The target is the sulfur carrier protein TusA from Actinobacillus pleuropneumoniae serotype 5b.

Target sequence: MTDIKIDQTLDTLGLRCPEPVMLTRKTIRNMAEGEVLLIVADDPATTRDISSFCEFMDHQLLNSETENTPYRYWVKKGL

Starting antibody Fv, numbered sequentially along each chain: VH: QVQLVQSGAEVKKPGASVKVSCKAFGYTFTSSNIHWVRQAPGQGLEWVGWIIPNGGTPNYAQKFQGRVTMTRDTSISTAYMELSRLRSDDTAVYYCARTNQAILALDIWGQGTMVTVSS VL: DIQMTQSPSSVSASVGDRVTIACRASESINGFLNWYQQRPGKAPQLLIYAASNLQSGVPSRFSGSGSGTDFTLTINSLQPEDFATYYCQQRSSSPVTFGGGTKLEIK

A model of the two together, with the target as the first chain:
Amino acid sequence: MTDIKIDQTLDTLGLRCPEPVMLTRKTIRNMAEGEVLLIVADDPATTRDISSFCEFMDHQLLNSETENTPYRYWVKKGL
Amino acid sequence: QVQLVQSGAEVKKPGASVKVSCKAFGYTFTSSNIHWVRQAPGQGLEWVGWIIPNGGTPNYAQKFQGRVTMTRDTSISTAYMELSRLRSDDTAVYYCARTNQAILALDIWGQGTMVTVSS
Amino acid sequence: DIQMTQSPSSVSASVGDRVTIACRASESINGFLNWYQQRPGKAPQLLIYAASNLQSGVPSRFSGSGSGTDFTLTINSLQPEDFATYYCQQRSSSPVTFGGGTKLEIK
Repeated sequence: MTDIKIDQTLDTLGLRCPEPVMLTRKTIRNMAEGEVLLIVADDPATTRDISSFCEFMDHQLLNSETENTPYRYWVKKGL
Repeated sequence: QVQLVQSGAEVKKPGASVKVSCKAFGYTFTSSNIHWVRQAPGQGLEWVGWIIPNGGTPNYAQKFQGRVTMTRDTSISTAYMELSRLRSDDTAVYYCARTNQAILALDIWGQGTMVTVSS
Repeated sequence: DIQMTQSPSSVSASVGDRVTIACRASESINGFLNWYQQRPGKAPQLLIYAASNLQSGVPSRFSGSGSGTDFTLTINSLQPEDFATYYCQQRSSSPVTFGGGTKLEIK
């Protein structure tokens, strides 16, 4: 377990590129700046796609756990 | 209170289709995923699939691929599961259940809908 | 697909007994394991999430443990209402899969 406070969780198990990132964008759009979204996935593409999304959108990828499923990404909303 | 209320029991003939509804009360319907799980008489739980009410392609167990369609109507907070080309071994209680996103578990289950397939 | 194997398939016990139910995953599920209780004629109810956390309102006589592939549900000092069927469920990856169930019967 991480010590990071989680404000919202997005569960995308079974979804495949591009759906996890599309739902991440939709979900985080409605969150407040500084809030943390936990994304849960089993699509290997999310290891690249979530990181890229955070970079382009100026969100902070606080942590990720991708050694085994489920993959988990802690994203802090920027701006 | 938070609850899921399902449509009533159905009796169908082989080859027909059934559509079961699952109406959500007491929470924001689009904030949680809806799973469908069935249980044949005297048998265990079998996952049918799930849908994200806020978007995304439904995800089905391979056994049901091509026969099941999961949809939703967010304006009335209702999820649907339609199973086609019914056969006798589809006789089961069909449950809907939501994922509690804070704990990642199925914390609220509908009461179940008995679907009986007989000639 | 991750297969979940429960054992035993049934167990007979008396009120006041301690019972342990096992659940094994075919590959590591990283502690993403839930337990459900189903009383006869009723929908399942969540007992334990993430291997060891009790759902709100679940008595403390229930406990869960395990990690990786091997998990247990323990019921200390059985009560009459505990006679039910118990299912484990992994949610590490899709498809979501349940164990075959363990029926707990009164002796």

All structures and changes in binding described here are computed predictions, and none has been confirmed by measurement.

## Variant 1

Is the VH G55F/Q101V variant a weaker or stronger partner for TusA than the starting design?

Prediction: Stronger, it appears. In CDR-H2, G55 only grazes target L23, whereas F55 rests against L23 and K26. In CDR-H3, V101 still packs against target T9, but the backbone hydrogen bond to T9 passes to VH S31. Added nonpolar contact may outweigh the hydrogen bonds lost to target E19 and K26, though neither mutation can be credited alone. This variant becomes the parent.

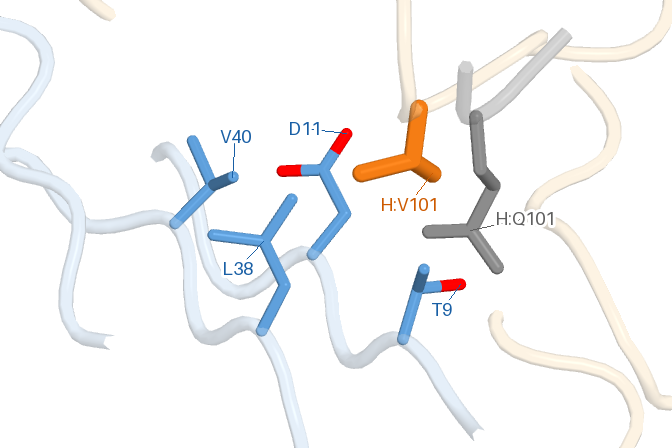
VH Q101V, with the old side chain in gray, the new in orange, and target T9, D11, L38 and V40 in blue. Dashes in these pictures mark polar contacts in a single prediction; the discussion ignores those that don't recur across predictions.

## Variant 2

Would VH N33H with VL F32R make the parent worse at binding or better?

Prediction: Far worse. In CDR-H1, H33 keeps the hydrogen bond to the backbone of target D11. In CDR-L1, F32 lies against target P70 and R72, while R32 keeps the P70 contact but brings a positive charge close to R72. Repulsion is a plausible cause, although the histidine may contribute. The parent stays.

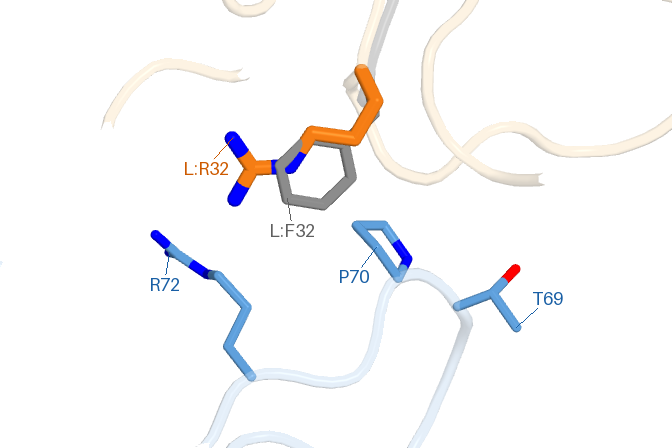
VL F32R beside target T69, P70 and R72.

## Variant 3

What impact does VL S92N/S94Y have on binding strength?

Prediction: Binding strength decreases sharply. In the parent's CDR-L3, S92 hydrogen-bonds to target T69, and S94 touches target L13 while its backbone bonds to D42. The variant cannot be placed reliably on the target, so crowding by the larger side chains is only a guess. Both mutations are dropped.

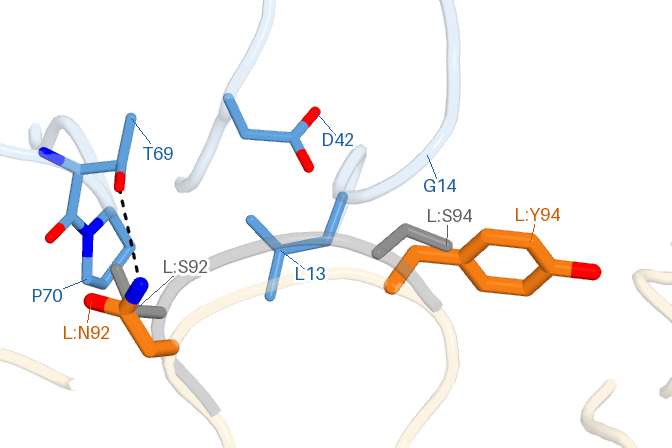
VL S92N/S94Y with target L13, G14, D42, T69 and P70.

## Variant 4

What's the likely effect of VH N54L with VL F32D?

Prediction: Likely no real change. VH position 54, in CDR-H2, makes no lasting contact before or after. VL D32 stays against target P70 and replaces ring packing on R72 with a salt bridge. The charge pair may just offset that loss and the contacts lost at target T9 and D42. The parent stays.

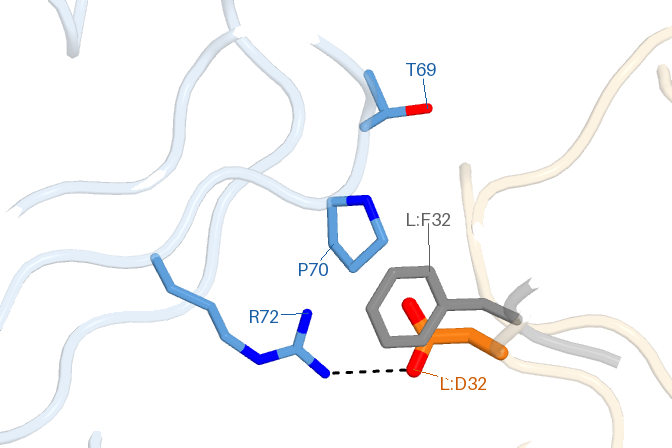
VL F32D beside target T69, P70 and R72.

## Variant 5

Is the VL S92T variant a weaker or stronger partner for the target?

Prediction: Apparently neither. Threonine keeps the backbone hydrogen bond to target T69, gives up serine's side-chain bonds and leans on target P70. This suggests that a little packing can stand in for those bonds when the residue stays small. The parent keeps serine.

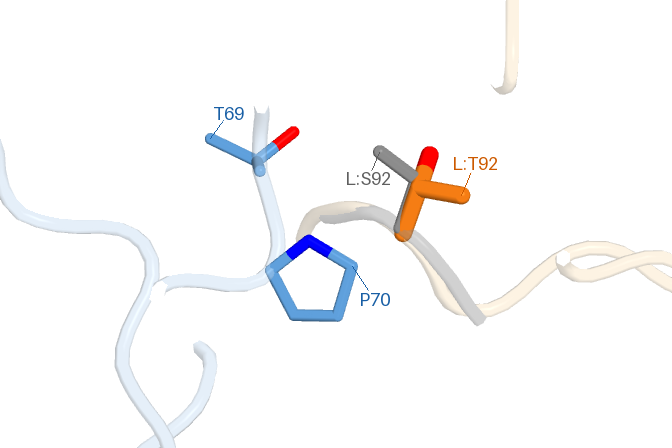
VL S92T beside target T69 and P70.

## Variant 6

Hypothetically, would VL S92Y make binding worse or better?

Prediction: Much worse. No dependable bound structure emerges. Serine sits within hydrogen-bonding distance of the target backbone at T69, so there is probably too little room for an aromatic ring. The mutation is dropped.

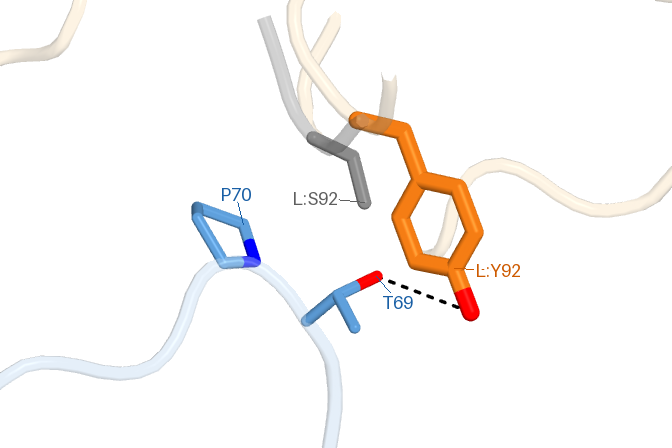
VL S92Y with target T69 and P70.

## Variant 7

How does VH S32N with VL S92G affect binding strength?

Prediction: Binding strength decreases. VH position 32, in CDR-H1, has no stable contact either way. VL G92 retains the backbone bond to target T69 but offers neither serine's hydroxyl nor threonine's packing, and VL F32 loses touch with target R72. The glycine is the likelier cause, though it is not isolated. The parent stays.

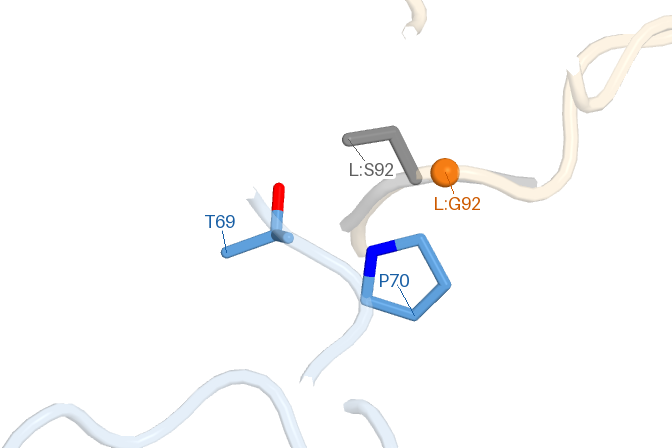
VL S92G beside target T69 and P70.

## Variant 8

What's the likely effect of VH S31G/S32N?

Prediction: Likely a gain in binding. G31 preserves the backbone hydrogen bond to target T9, N32 now brushes T9, and VH V101 gains packing against target D11. CDR-H1 may settle better along this target strand, but such small shifts do not reveal which mutation matters. This variant becomes the parent.

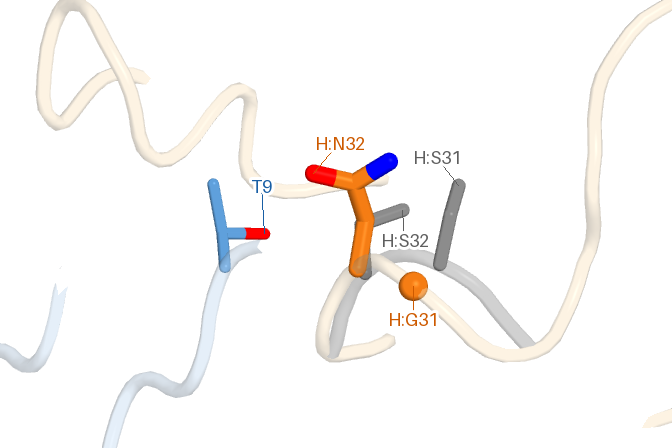
VH S31G/S32N beside target T9.

## Variant 9

Is the VL R91N/S92I variant a weaker or stronger partner for the target?

Prediction: Far weaker, it appears. In CDR-L3, R91 forms a salt bridge with target D11, whereas the shorter, neutral N91 only skims target L13. I92 trades the hydrogen bonds to target T69 for packing on T69 and P70. The new nonpolar contacts seem unable to repay the loss of both polar attachments. The parent stays.

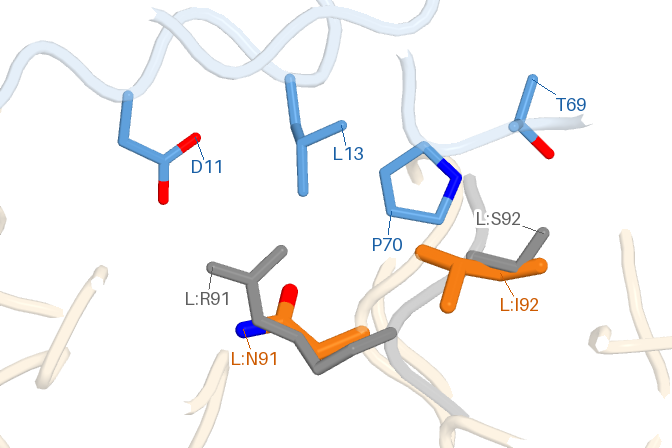
VL R91N/S92I with target D11, L13, T69 and P70.

## Variant 10

Would VH T99N make the parent worse at binding or better?

Prediction: Worse. In CDR-H3, T99 hardly reaches target D11, while N99 hydrogen-bonds to it. The contacts do not explain the loss, a reminder that an added hydrogen bond need not be a net benefit. The parent stays.

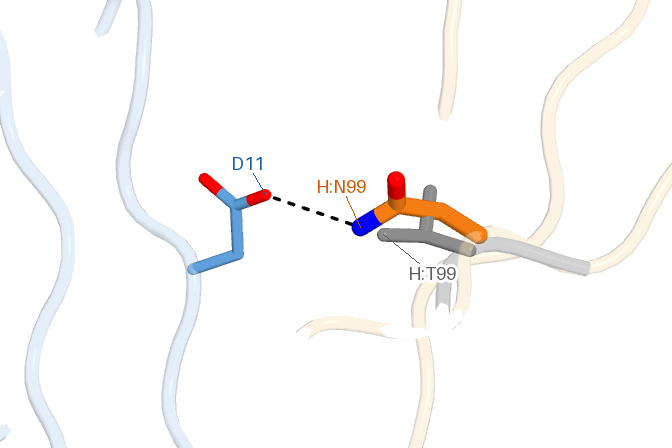
VH T99N beside target D11.

## Variant 11

What impact does VH N32Y with VL F32D have on binding strength?

Prediction: Binding strength decreases. VH Y32 loses asparagine's light touch on target T9, and the bond from VH G31 to T9 disappears, as does some packing on target D11 and T27. VL D32 again pairs with target R72. Since F32D is part of a neutral pair in variant 4, suspicion falls on the bulky tyrosine, though the backgrounds differ. Neither mutation is kept.

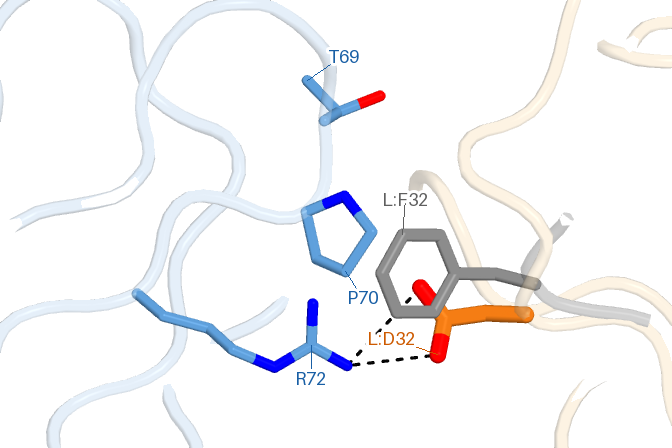
VL F32D with target T69, P70 and R72.

## Variant 12

What's the likely effect of VH N33Q with VL F32W?

Prediction: Likely a slight loss in binding. Both larger residues keep the old contacts, VH Q33 with target D11 and VL W32 with target P70 and R72. However, VH W50 and N59 lose their hydrogen bonds to the backbone of target L13, perhaps because the extra bulk shifts the fit. The parent stays.

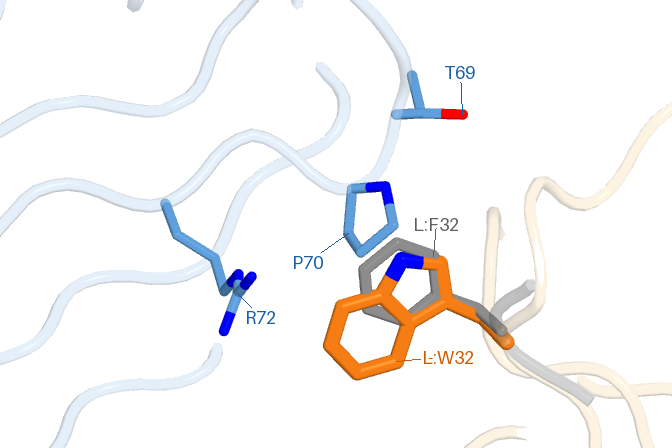
VL F32W beside target T69, P70 and R72.

## Variant 13

Is the VH T99N/A102K variant a weaker or stronger partner for the target?

Prediction: Stronger, it appears. N99 again bonds to target D11. Further along CDR-H3, A102 scarcely meets target L38, whereas K102 lies against target I6 and T9. Because T99N alone sets this same parent back, the gain points to A102K. The lysine forms no salt bridge, so its long aliphatic stem probably supplies the benefit. Both mutations enter the parent.

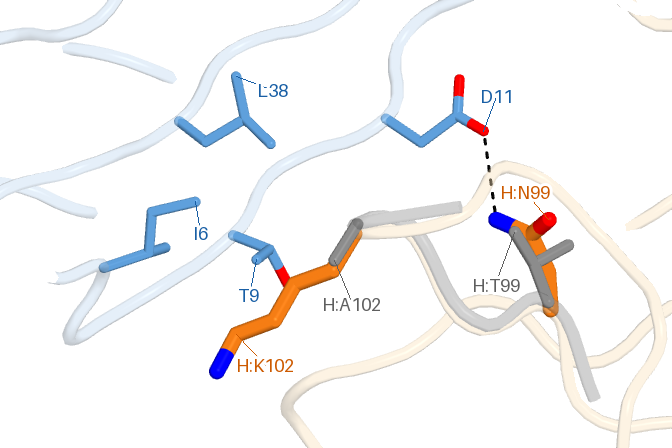
VH T99N/A102K with target I6, T9, D11 and L38.

## Variant 14

Hypothetically, would VH N99K/V101T make binding worse or better?

Prediction: Far worse. In the parent, N99 bonds to target D11 and V101 covers target T9 and D11. The variant yields no trustworthy model of the complex. Lysine may be too long here despite its complementary charge, or threonine too polar to replace valine. Both mutations are dropped.

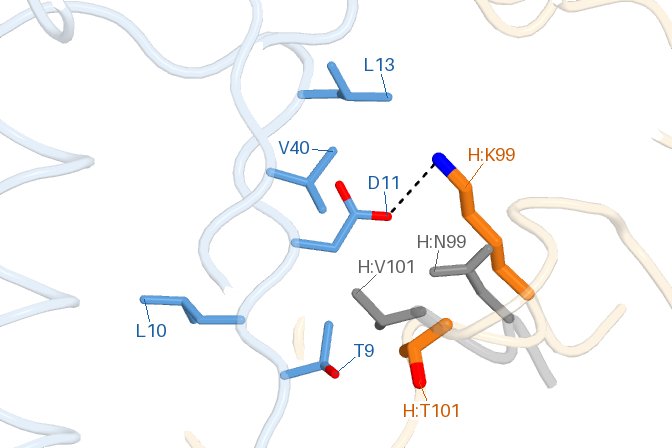
VH N99K/V101T with target T9, L10, D11, L13 and V40.

## Variant 15

How does VH P58T affect binding strength?

Prediction: Binding strength increases slightly. Proline and threonine alike make only glancing contact with target L15. Neighboring VH N59 exchanges its hydrogen bond to the backbone of target L13 for packing on G14. Removing proline may relax CDR-H2, but the contacts give no clear reason. This variant becomes the parent.

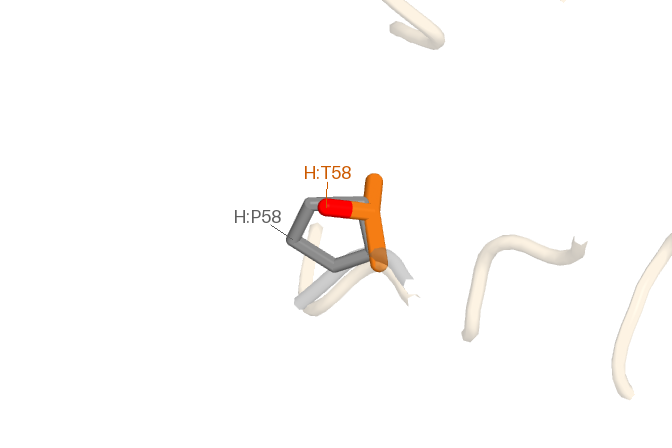
VH P58T, with no target residue close enough to be drawn.

## Variant 16

What's the likely effect of VH I52R?

Prediction: Likely a large loss in binding. In CDR-H2, I52 lightly touches target L10, D11 and L23. With arginine, the bound arrangement becomes uncertain. A long, charged side chain may fit poorly in this partly nonpolar space, even with D11 nearby. The parent stays.

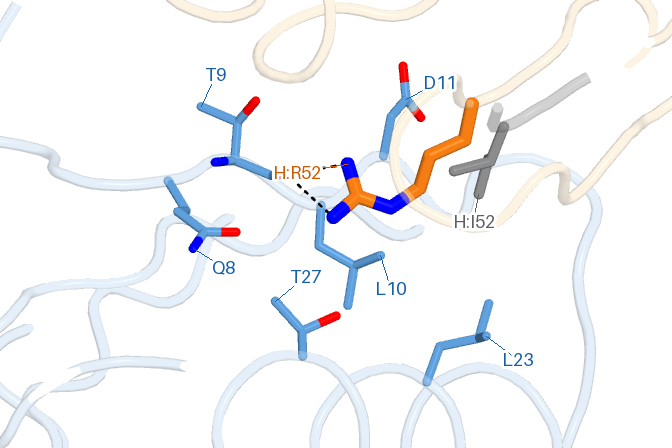
VH I52R with target Q8, T9, L10, D11, L23 and T27.

## What TusA wants from a binder

The best design is variant 15, which carries VH S31G/S32N/G55F/P58T/T99N/Q101V/A102K with an unchanged VL and is predicted to bind far better than the start.

Final sequence: VH: QVQLVQSGAEVKKPGASVKVSCKAFGYTFTGNNIHWVRQAPGQGLEWVGWIIPNFGTTNYAQKFQGRVTMTRDTSISTAYMELSRLRSDDTAVYYCARNNVKILALDIWGQGTMVTVSS VL: DIQMTQSPSSVSASVGDRVTIACRASESINGFLNWYQQRPGKAPQLLIYAASNLQSGVPSRFSGSGSGTDFTLTINSLQPEDFATYYCQQRSSSPVTFGGGTKLEIK

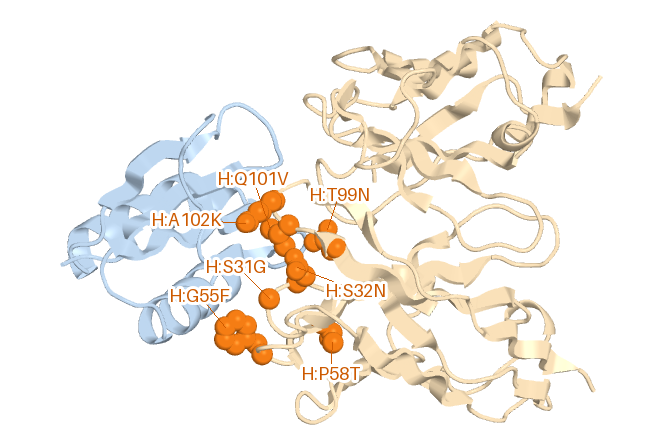
The final complex, with the target in pale blue, the binder in pale orange and side chains that differ from the start as orange spheres.

The predictions favor polar partners along the target strand from T9 to D11: the backbone of VH G31 for T9, VH N33 for the backbone of D11, and the positive VL R91 for its carboxylate. Around these they favor nonpolar contact, with VH V101 on target T9 and D11, the long VH K102 on I6 and T9, VH W50 on L15, and the aromatic VH F55 on the helix at L23, K26 and T27. In VL, they favor a small hydroxyl-bearing residue at 92 against target T69, and nothing tried improves on F32 against target P70 and R72.

They argue against a bulky ring at VL 92 and arginine at VH 52. With less certainty, because the mutations come in pairs, they also disfavor positive charge beside target R72, removing VL R91, glycine at VL 92, tyrosine at VH 32 or VL 94, and lysine at VH 99.